User: Which surface of bacterial thioredoxin does this antibody Fv cover?

Target: MASQDVLILDAKTFDLEITKKGGGPLLVDFWAEWCGPCRIMGPIVDKVAARFKGTARVGKVDVDENQALAARYAVVSIPTLLLFKDGQVVEHLVGTTTEENLVRLIEQHNS

Starting design: VH: EVQLVESGGGLVQPGGSLRLSCAASGFTFGDGGMHWVRQAPGKGLEWVASIFLFIDSIYYADSVKGRFTISADTSKNTAYLQMNSLRAEDTAVYYCARGEIIDDIIYLPPFYWGQGTLVTVSS VL: DIQMTQSPSSLSASVGDRVTITCRASQSVMIYLAWYQQKPGKAPKLLIYSADSLQSGVPSRFSGSRSGTDFTLTISSLQPEDFATYYCQQSIKFPWTFGQGTKVEIK

Predicted structure:
Amino acid sequence: MASQDVLILDAKTFDLEITKKGGGPLLVDFWAEWCGPCRIMGPIVDKVAARFKGTARVGKVDVDENQALAARYAVVSIPTLLLFKDGQVVEHLVGTTTEENLVRLIEQHNS
Amino acid sequence: EVQLVESGGGLVQPGGSLRLSCAASGFTFGDGGMHWVRQAPGKGLEWVASIFLFIDSIYYADSVKGRFTISADTSKNTAYLQMNSLRAEDTAVYYCARGEIIDDIIYLPPFYWGQGTLVTVSS
Amino acid sequence: DIQMTQSPSSLSASVGDRVTITCRASQSVMIYLAWYQQKPGKAPKLLIYSADSLQSGVPSRFSGSRSGTDFTLTISSLQPEDFATYYCQQSIKFPWTFGQGTKVEIK
């Protein structure tokens, strides 16, 4: 289960977040419940969300419930983490990564 | 140098219990997953259980769920497998195994394996 | 559960031969496929992770490849120390599952 600091995104709410002015960068975790590596990434994504509360946003997209959205960004392997700044993808990570690496990437785009 | 040393195997009657230990050294114990994989005599490999210490997540094979409990004591750098209600089909060499972080990838298959401890369930 | 089916179950080969072993997953495992080598009385040794990534210290004669749900381990020129049993293993989904193994024997 995602923390309260993590946005649960579908196609509609994703589009609203992408077009929103302010709020800082948006990290999006494309995942599925059955996905072992995604379940390992979940708690890490939660920690990142808590750390950047107020300065960056973190969301999750369930690819089983949002196949068209996953296809829009060519997500063919999960987990995939996309970092958005001003509506554009600025970082693209396929597979798992560390909290430390995510923090570094977000800070690079958070001015 | 990474080392994993299993202990606690032996002969036990059906319905009995054993506790396996896996003493670990040469890495930061709390950073990764610890796994148990077994191999029945003359057979292939079967995953049994995993604990991912850094997020406190635990997973079991259906064949052992409810009977086996994986745990770890970070102060002793030791993982455990408590095996209850043992059956003849649980007879196997039990390997302790550990993944590693490479190039920031944290979800990797087991790199390091102990030499195994034999569990025999026989009346 | 995801079944991993290896072929062949065994093979005989000579030193210097090119050897291929295949592993088919019953459903997509994406890149979450590993290959292990196991010699009698020894623990498994990881050769390949993430379908085609060679583990440090493993000779370059070993390689992995993927086509959909079909995975191949190749030994380009078999050496005496390569006679062993080989297993594939998926990690996309719990329970983790192994193939049944492929025994490579000296001819």

Expert: It covers the active-site region around target W34, G36 and P37, the helix continuing through R39, I40 and P43, and the neighbouring loops at S77 to I78 and T96 to T98. Numbering is sequential along each chain, and binder residues are marked heavy or light. All structures and effects on binding here are computed rather than measured.

User: What do heavy I55W and Y107T do?

Expert: They are predicted to diminish binding greatly. In the starting design, heavy I55 in CDR-H2 rests against target I40 and P43. Heavy Y107 in CDR-H3 touches target G36, P37, I40 and T96, with a backbone hydrogen bond to T96. The mutant cannot be placed reliably, so crowding by tryptophan and loss of the tyrosine ring are only possible causes.

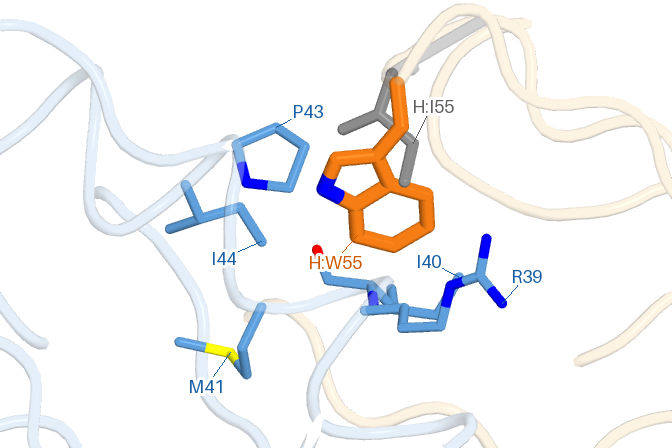
Heavy I55W is overlaid on the earlier pose near target I40 and P43, with the old side chain gray, the new one orange and target residues blue. The close-ups each come from a single predicted structure, whose polar contacts are dashed; a bond that most other predictions lack is treated as absent in the text.

User: And heavy D104E with Y107F?

Expert: This pair is also predicted to diminish binding sharply. Heavy D104, which meets target N101 from CDR-H3, grows by one carbon, while heavy Y107 loses its hydroxyl. Reach or polarity may matter, but there is no dependable pose to say which.

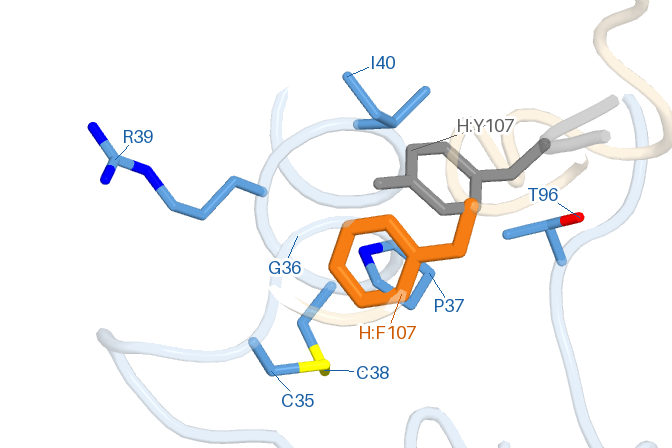
Heavy Y107F is overlaid on the earlier pose near target G36, P37, I40 and T96.

User: What about heavy I55V and S57E?

Expert: These CDR-H2 edits are predicted to boost binding, and the mutant becomes the best design so far. The valine keeps target I40 and P43 and adds I44, while the glutamate lies against I40, where serine had no lasting contact. Heavy D104 also gains target T98, and light K93 gains target W34. The loop may sit better on the helix, though neither edit can be credited alone.

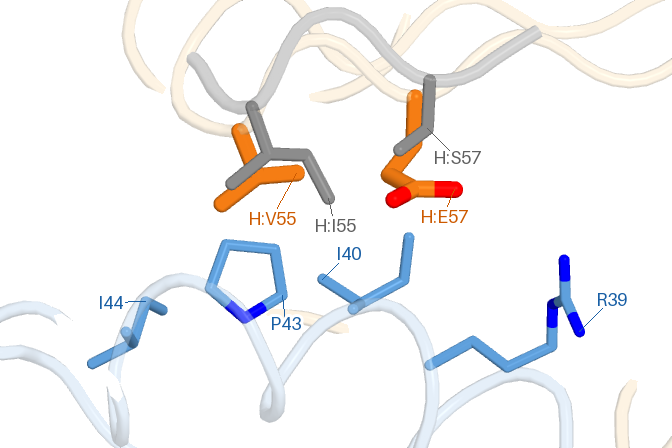
Heavy I55V and S57E are shown with target I40, P43 and I44.

User: Building on that, how do heavy F52L and Y107A fare?

Expert: The prediction is for much diminished binding. Heavy F52 in CDR-H2 and heavy Y107 both lean on target I40, so removing both rings may uncover that hydrophobic side chain. The new contacts are too uncertain to describe.

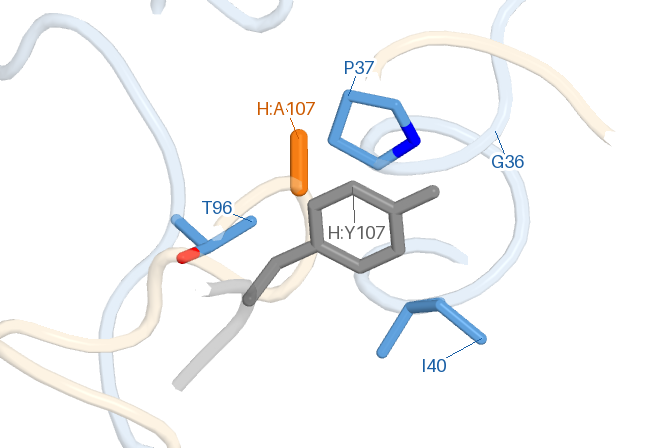
Heavy Y107A is overlaid on the earlier pose beside target G36, P37, I40 and T96.

User: What if heavy F54M comes with I106M?

Expert: Predicted binding is greatly diminished. In the best design so far, heavy F54 touches target I40, and heavy I106 lies along target T96 and T97, making a backbone hydrogen bond to T96. Flexible methionines may fill these spots less well than a ring and a branched side chain, although the mutant has no trustworthy pose.

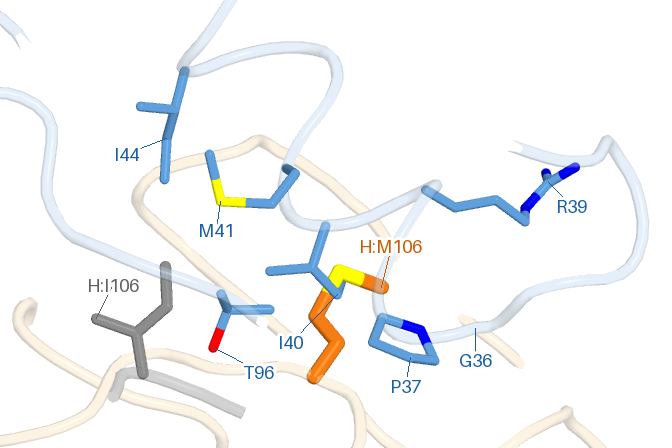
Heavy I106M is overlaid on the earlier pose near target I40, I44 and T96.

User: How about heavy Y107R with light Y32F?

Expert: Together they are predicted to diminish binding severely. Light Y32 in CDR-L1 touches target P37 and hydrogen-bonds to the backbone of target I78, a bond that a phenylalanine side chain cannot make. Arginine meanwhile brings charge to a largely nonpolar patch. Either could be responsible, and the mutant's placement is uncertain.

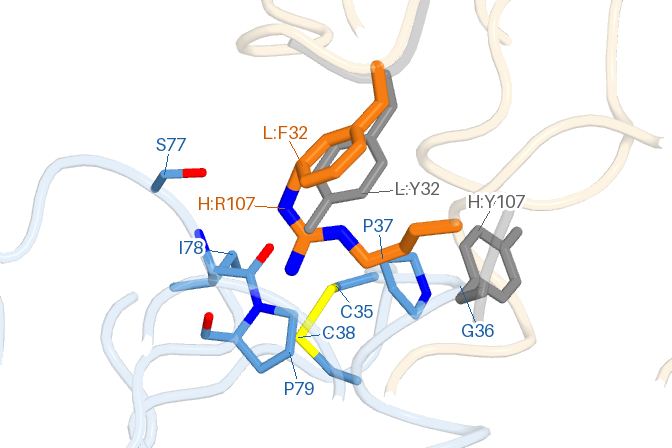
Heavy Y107R and light Y32F are overlaid on the earlier pose near target P37 and I78.

User: And heavy F52L with Y107D?

Expert: Again the edits are predicted to diminish binding greatly. No reliable pose emerges, but a short, charged aspartate seems a poor substitute for a ring against target P37 and I40. The leucine may share the blame.

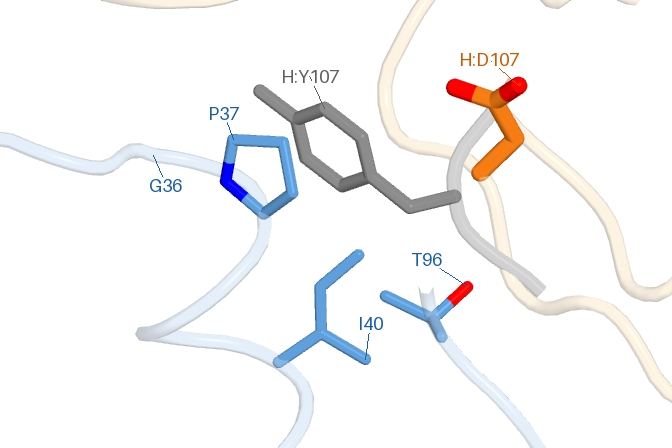
Heavy Y107D is shown with target G36, P37, I40 and T96.

User: What happens with light M30F and I31F?

Expert: This CDR-L1 pair is predicted to boost binding, and both edits are carried forward. Light M30 touches target S77 and I78, whereas phenylalanine also reaches W34 and V76, plausibly because its broad ring spans more of this hydrophobic patch. Light position 31 has no consistent target contact before or after, so its contribution is unclear.

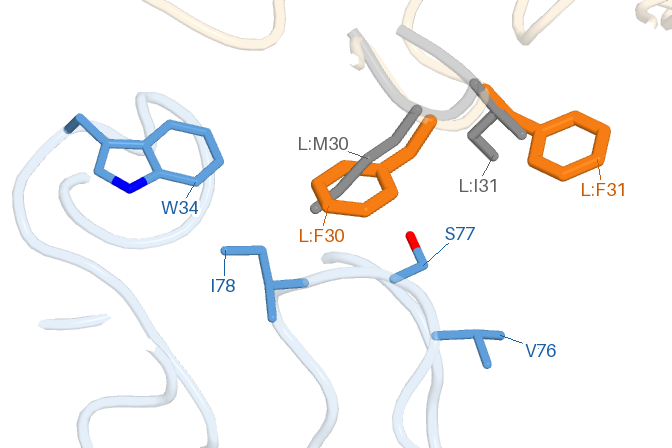
Light M30F and I31F are shown with target W34, V76, S77 and I78.

User: What do heavy Y59R and light I92Y do?

Expert: They are expected to diminish binding sharply. Heavy Y59 rests on target R39, which another arginine could repel. Light I92 in CDR-L3 fits against target W34 and P37, with a hydrogen bond from its backbone to that of G36, and tyrosine may be too bulky there. Without a dependable pose, both ideas remain inferences.

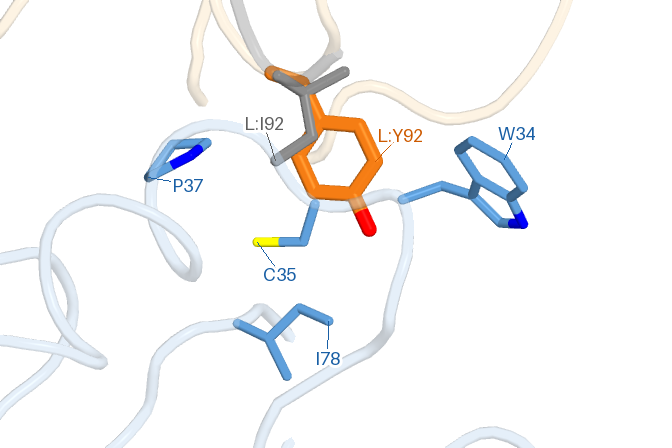
Light I92Y is shown with target W34, C35, P37 and I78.

User: And heavy G32Y with P109N?

Expert: Predicted binding gets a boost, making this the best design so far. Neither position, in CDR-H1 and CDR-H3 respectively, holds a target contact before or after, so the effect seems indirect, perhaps through loop shape. Heavy D104 gains a salt bridge with target R104 and a backbone hydrogen bond to target T97. The bond from heavy I106 to target T96 now joins the two backbones, while heavy Y107 leaves target G36 and P37.

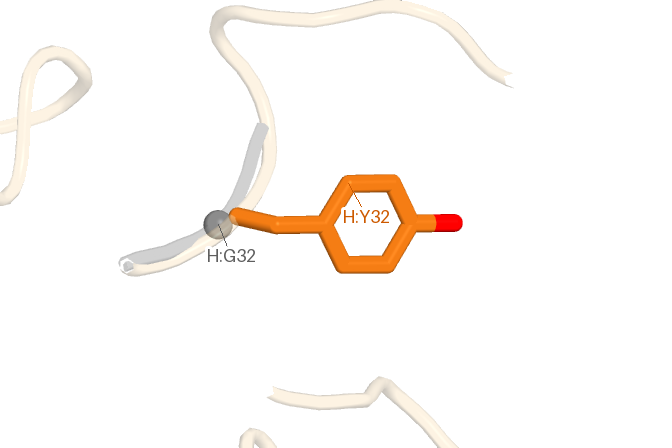
Heavy G32Y is shown, with no target residue near enough to draw.

User: How do heavy I106V and L108Y compare with that?

Expert: They are predicted to diminish binding. Valine stays hydrogen-bonded to target T96 but no longer reaches T98. Heavy L108 touches target P37 and I40, and tyrosine trades P37 for T96. Heavy V55 and E57 both lose target I40, suggesting that the larger ring disturbs the fit around it.

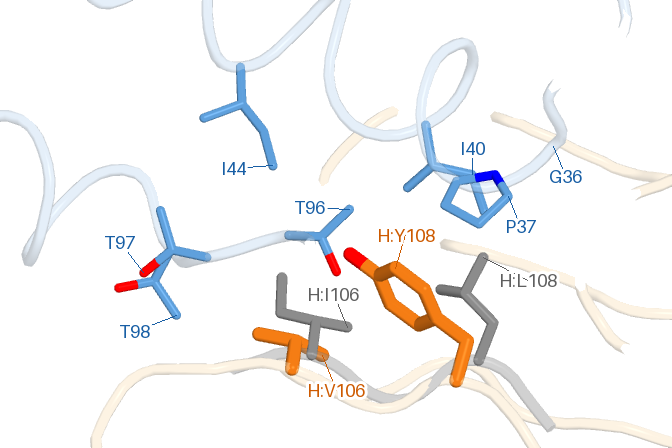
Heavy I106V and L108Y are shown with target P37, I40 and T96 to T98.

User: What about heavy F52L with light F94V?

Expert: This mutant has greatly diminished predicted binding. Leucine still touches target I40, and heavy Y59 joins it there, but shrinking light F94 in CDR-L3 removes its contact with target G36. Glycine leaves backbone exposed, which a flat ring may cover better than valine can.

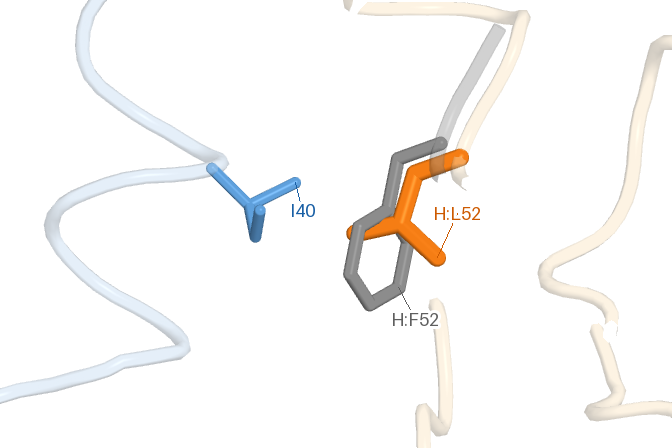
Heavy F52L is shown with target I40.

User: And heavy I106L with light S91R?

Expert: The pair is predicted to diminish binding, though the contacts do not explain why. Leucine keeps the backbone bond and the contacts along target T96 to T98, light position 91 only grazes target P37 either way, and heavy Y59 gains target I40.

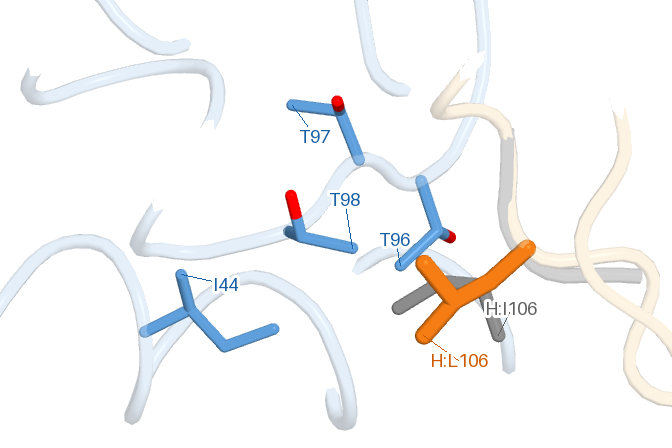
Heavy I106L is shown with target I44 and T96 to T98.

User: What do light F30M and I92V do?

Expert: Predicted binding is essentially unchanged, so the best design so far stays. Methionine gives up target V76 but keeps W34, S77 and I78. Valine loses target C35 and P37 but retains W34 and the backbone bond to G36. The lost contacts seem dispensable here, which cautions against crediting light F30 alone for the earlier gain.

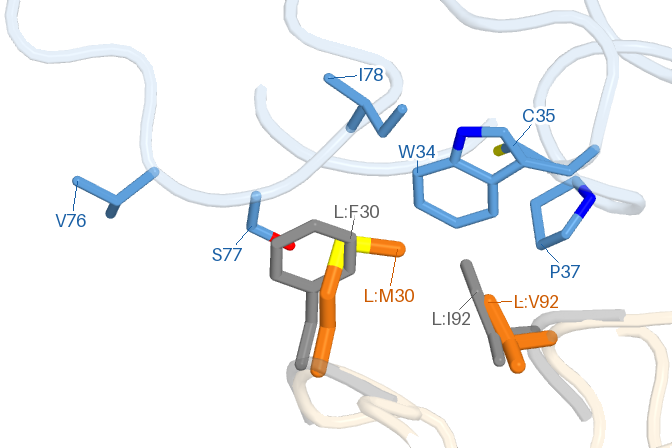
Light F30M and I92V are shown with target W34, C35, P37 and V76 to I78.

User: How do heavy F52L and Y59H fare?

Expert: They are predicted to diminish binding by a wide margin. Leucine remains on target I40, but histidine only brushes target R39, where tyrosine lay against it. Heavy F54 loses a backbone hydrogen bond to target K47, heavy E57 loses target I40, and heavy I106 loses target T97, suggesting that the loosening spreads.

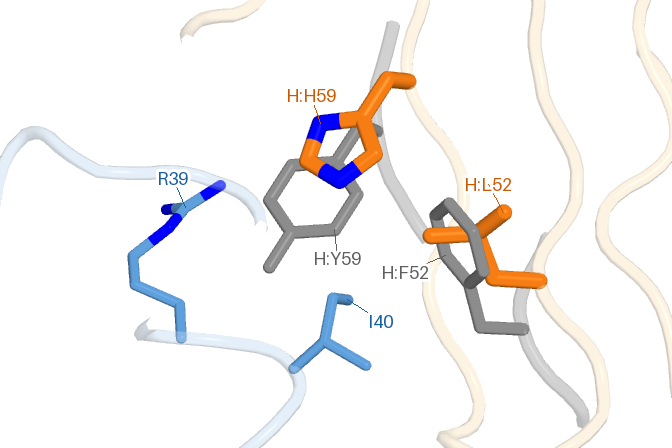
Heavy F52L and Y59H are shown with target R39 and I40.

User: And heavy F52V with I106S?

Expert: Modelled binding is sharply diminished. Valine still meets target I40, and serine keeps the backbone bond to target T96 but loses T97 and T98. Heavy L108 also leaves target P37. The hydrogen bond apparently cannot make up for less hydrophobic bulk at the two positions.

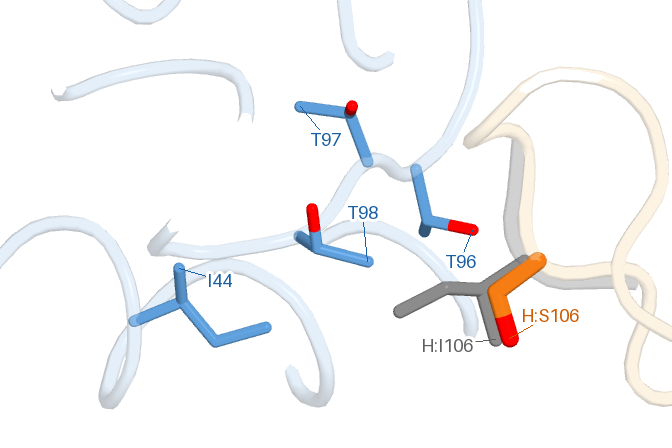
Heavy I106S is shown with target I44 and T96 to T98.

User: Which design is best overall?

Expert: The one carrying heavy G32Y, I55V, S57E and P109N with light M30F and I31F. Together these are predicted to boost binding greatly over the start, and the interface is modelled with confidence.

Final design: VH: EVQLVESGGGLVQPGGSLRLSCAASGFTFGDYGMHWVRQAPGKGLEWVASIFLFVDEIYYADSVKGRFTISADTSKNTAYLQMNSLRAEDTAVYYCARGEIIDDIIYLNPFYWGQGTLVTVSS VL: DIQMTQSPSSLSASVGDRVTITCRASQSVFFYLAWYQQKPGKAPKLLIYSADSLQSGVPSRFSGSRSGTDFTLTISSLQPEDFATYYCQQSIKFPWTFGQGTKVEIK

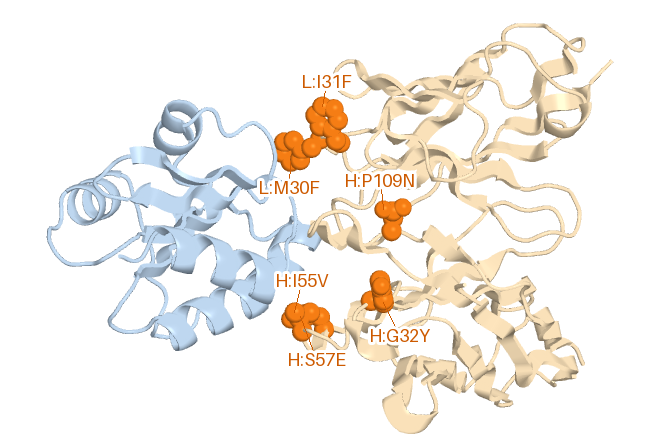
The whole final complex shows the target in pale blue and the binder in pale orange, with side chains that differ from the start as orange spheres.

User: What does this target want from a binder?

Expert: The predictions favor a hydrophobic collar around target I40, with rings at heavy 52 and 54, a compact valine at heavy 55 alongside E57, and leucine at heavy 108. They favor heavy Y59 against target R39, isoleucine at heavy 106 with its backbone bonded to target T96, and aspartate at heavy 104 near target R104. Around target W34 to P37 and I78, they favor phenylalanine or methionine at light 30, hydrogen-bonding light Y32, isoleucine or valine at light 92, and a ring at light 94. Heavy Y32 and N109 may support this fit indirectly.

They argue against shrinking heavy F52, changing heavy I106, putting large rings at heavy 55, heavy 108 or light 92, and facing target R39 with arginine. Heavy Y107 is also worth keeping, since every mutant replacing it fares far worse, although it is not among the final design's main contacts. All edits come in pairs, so these preferences for single positions are inferences.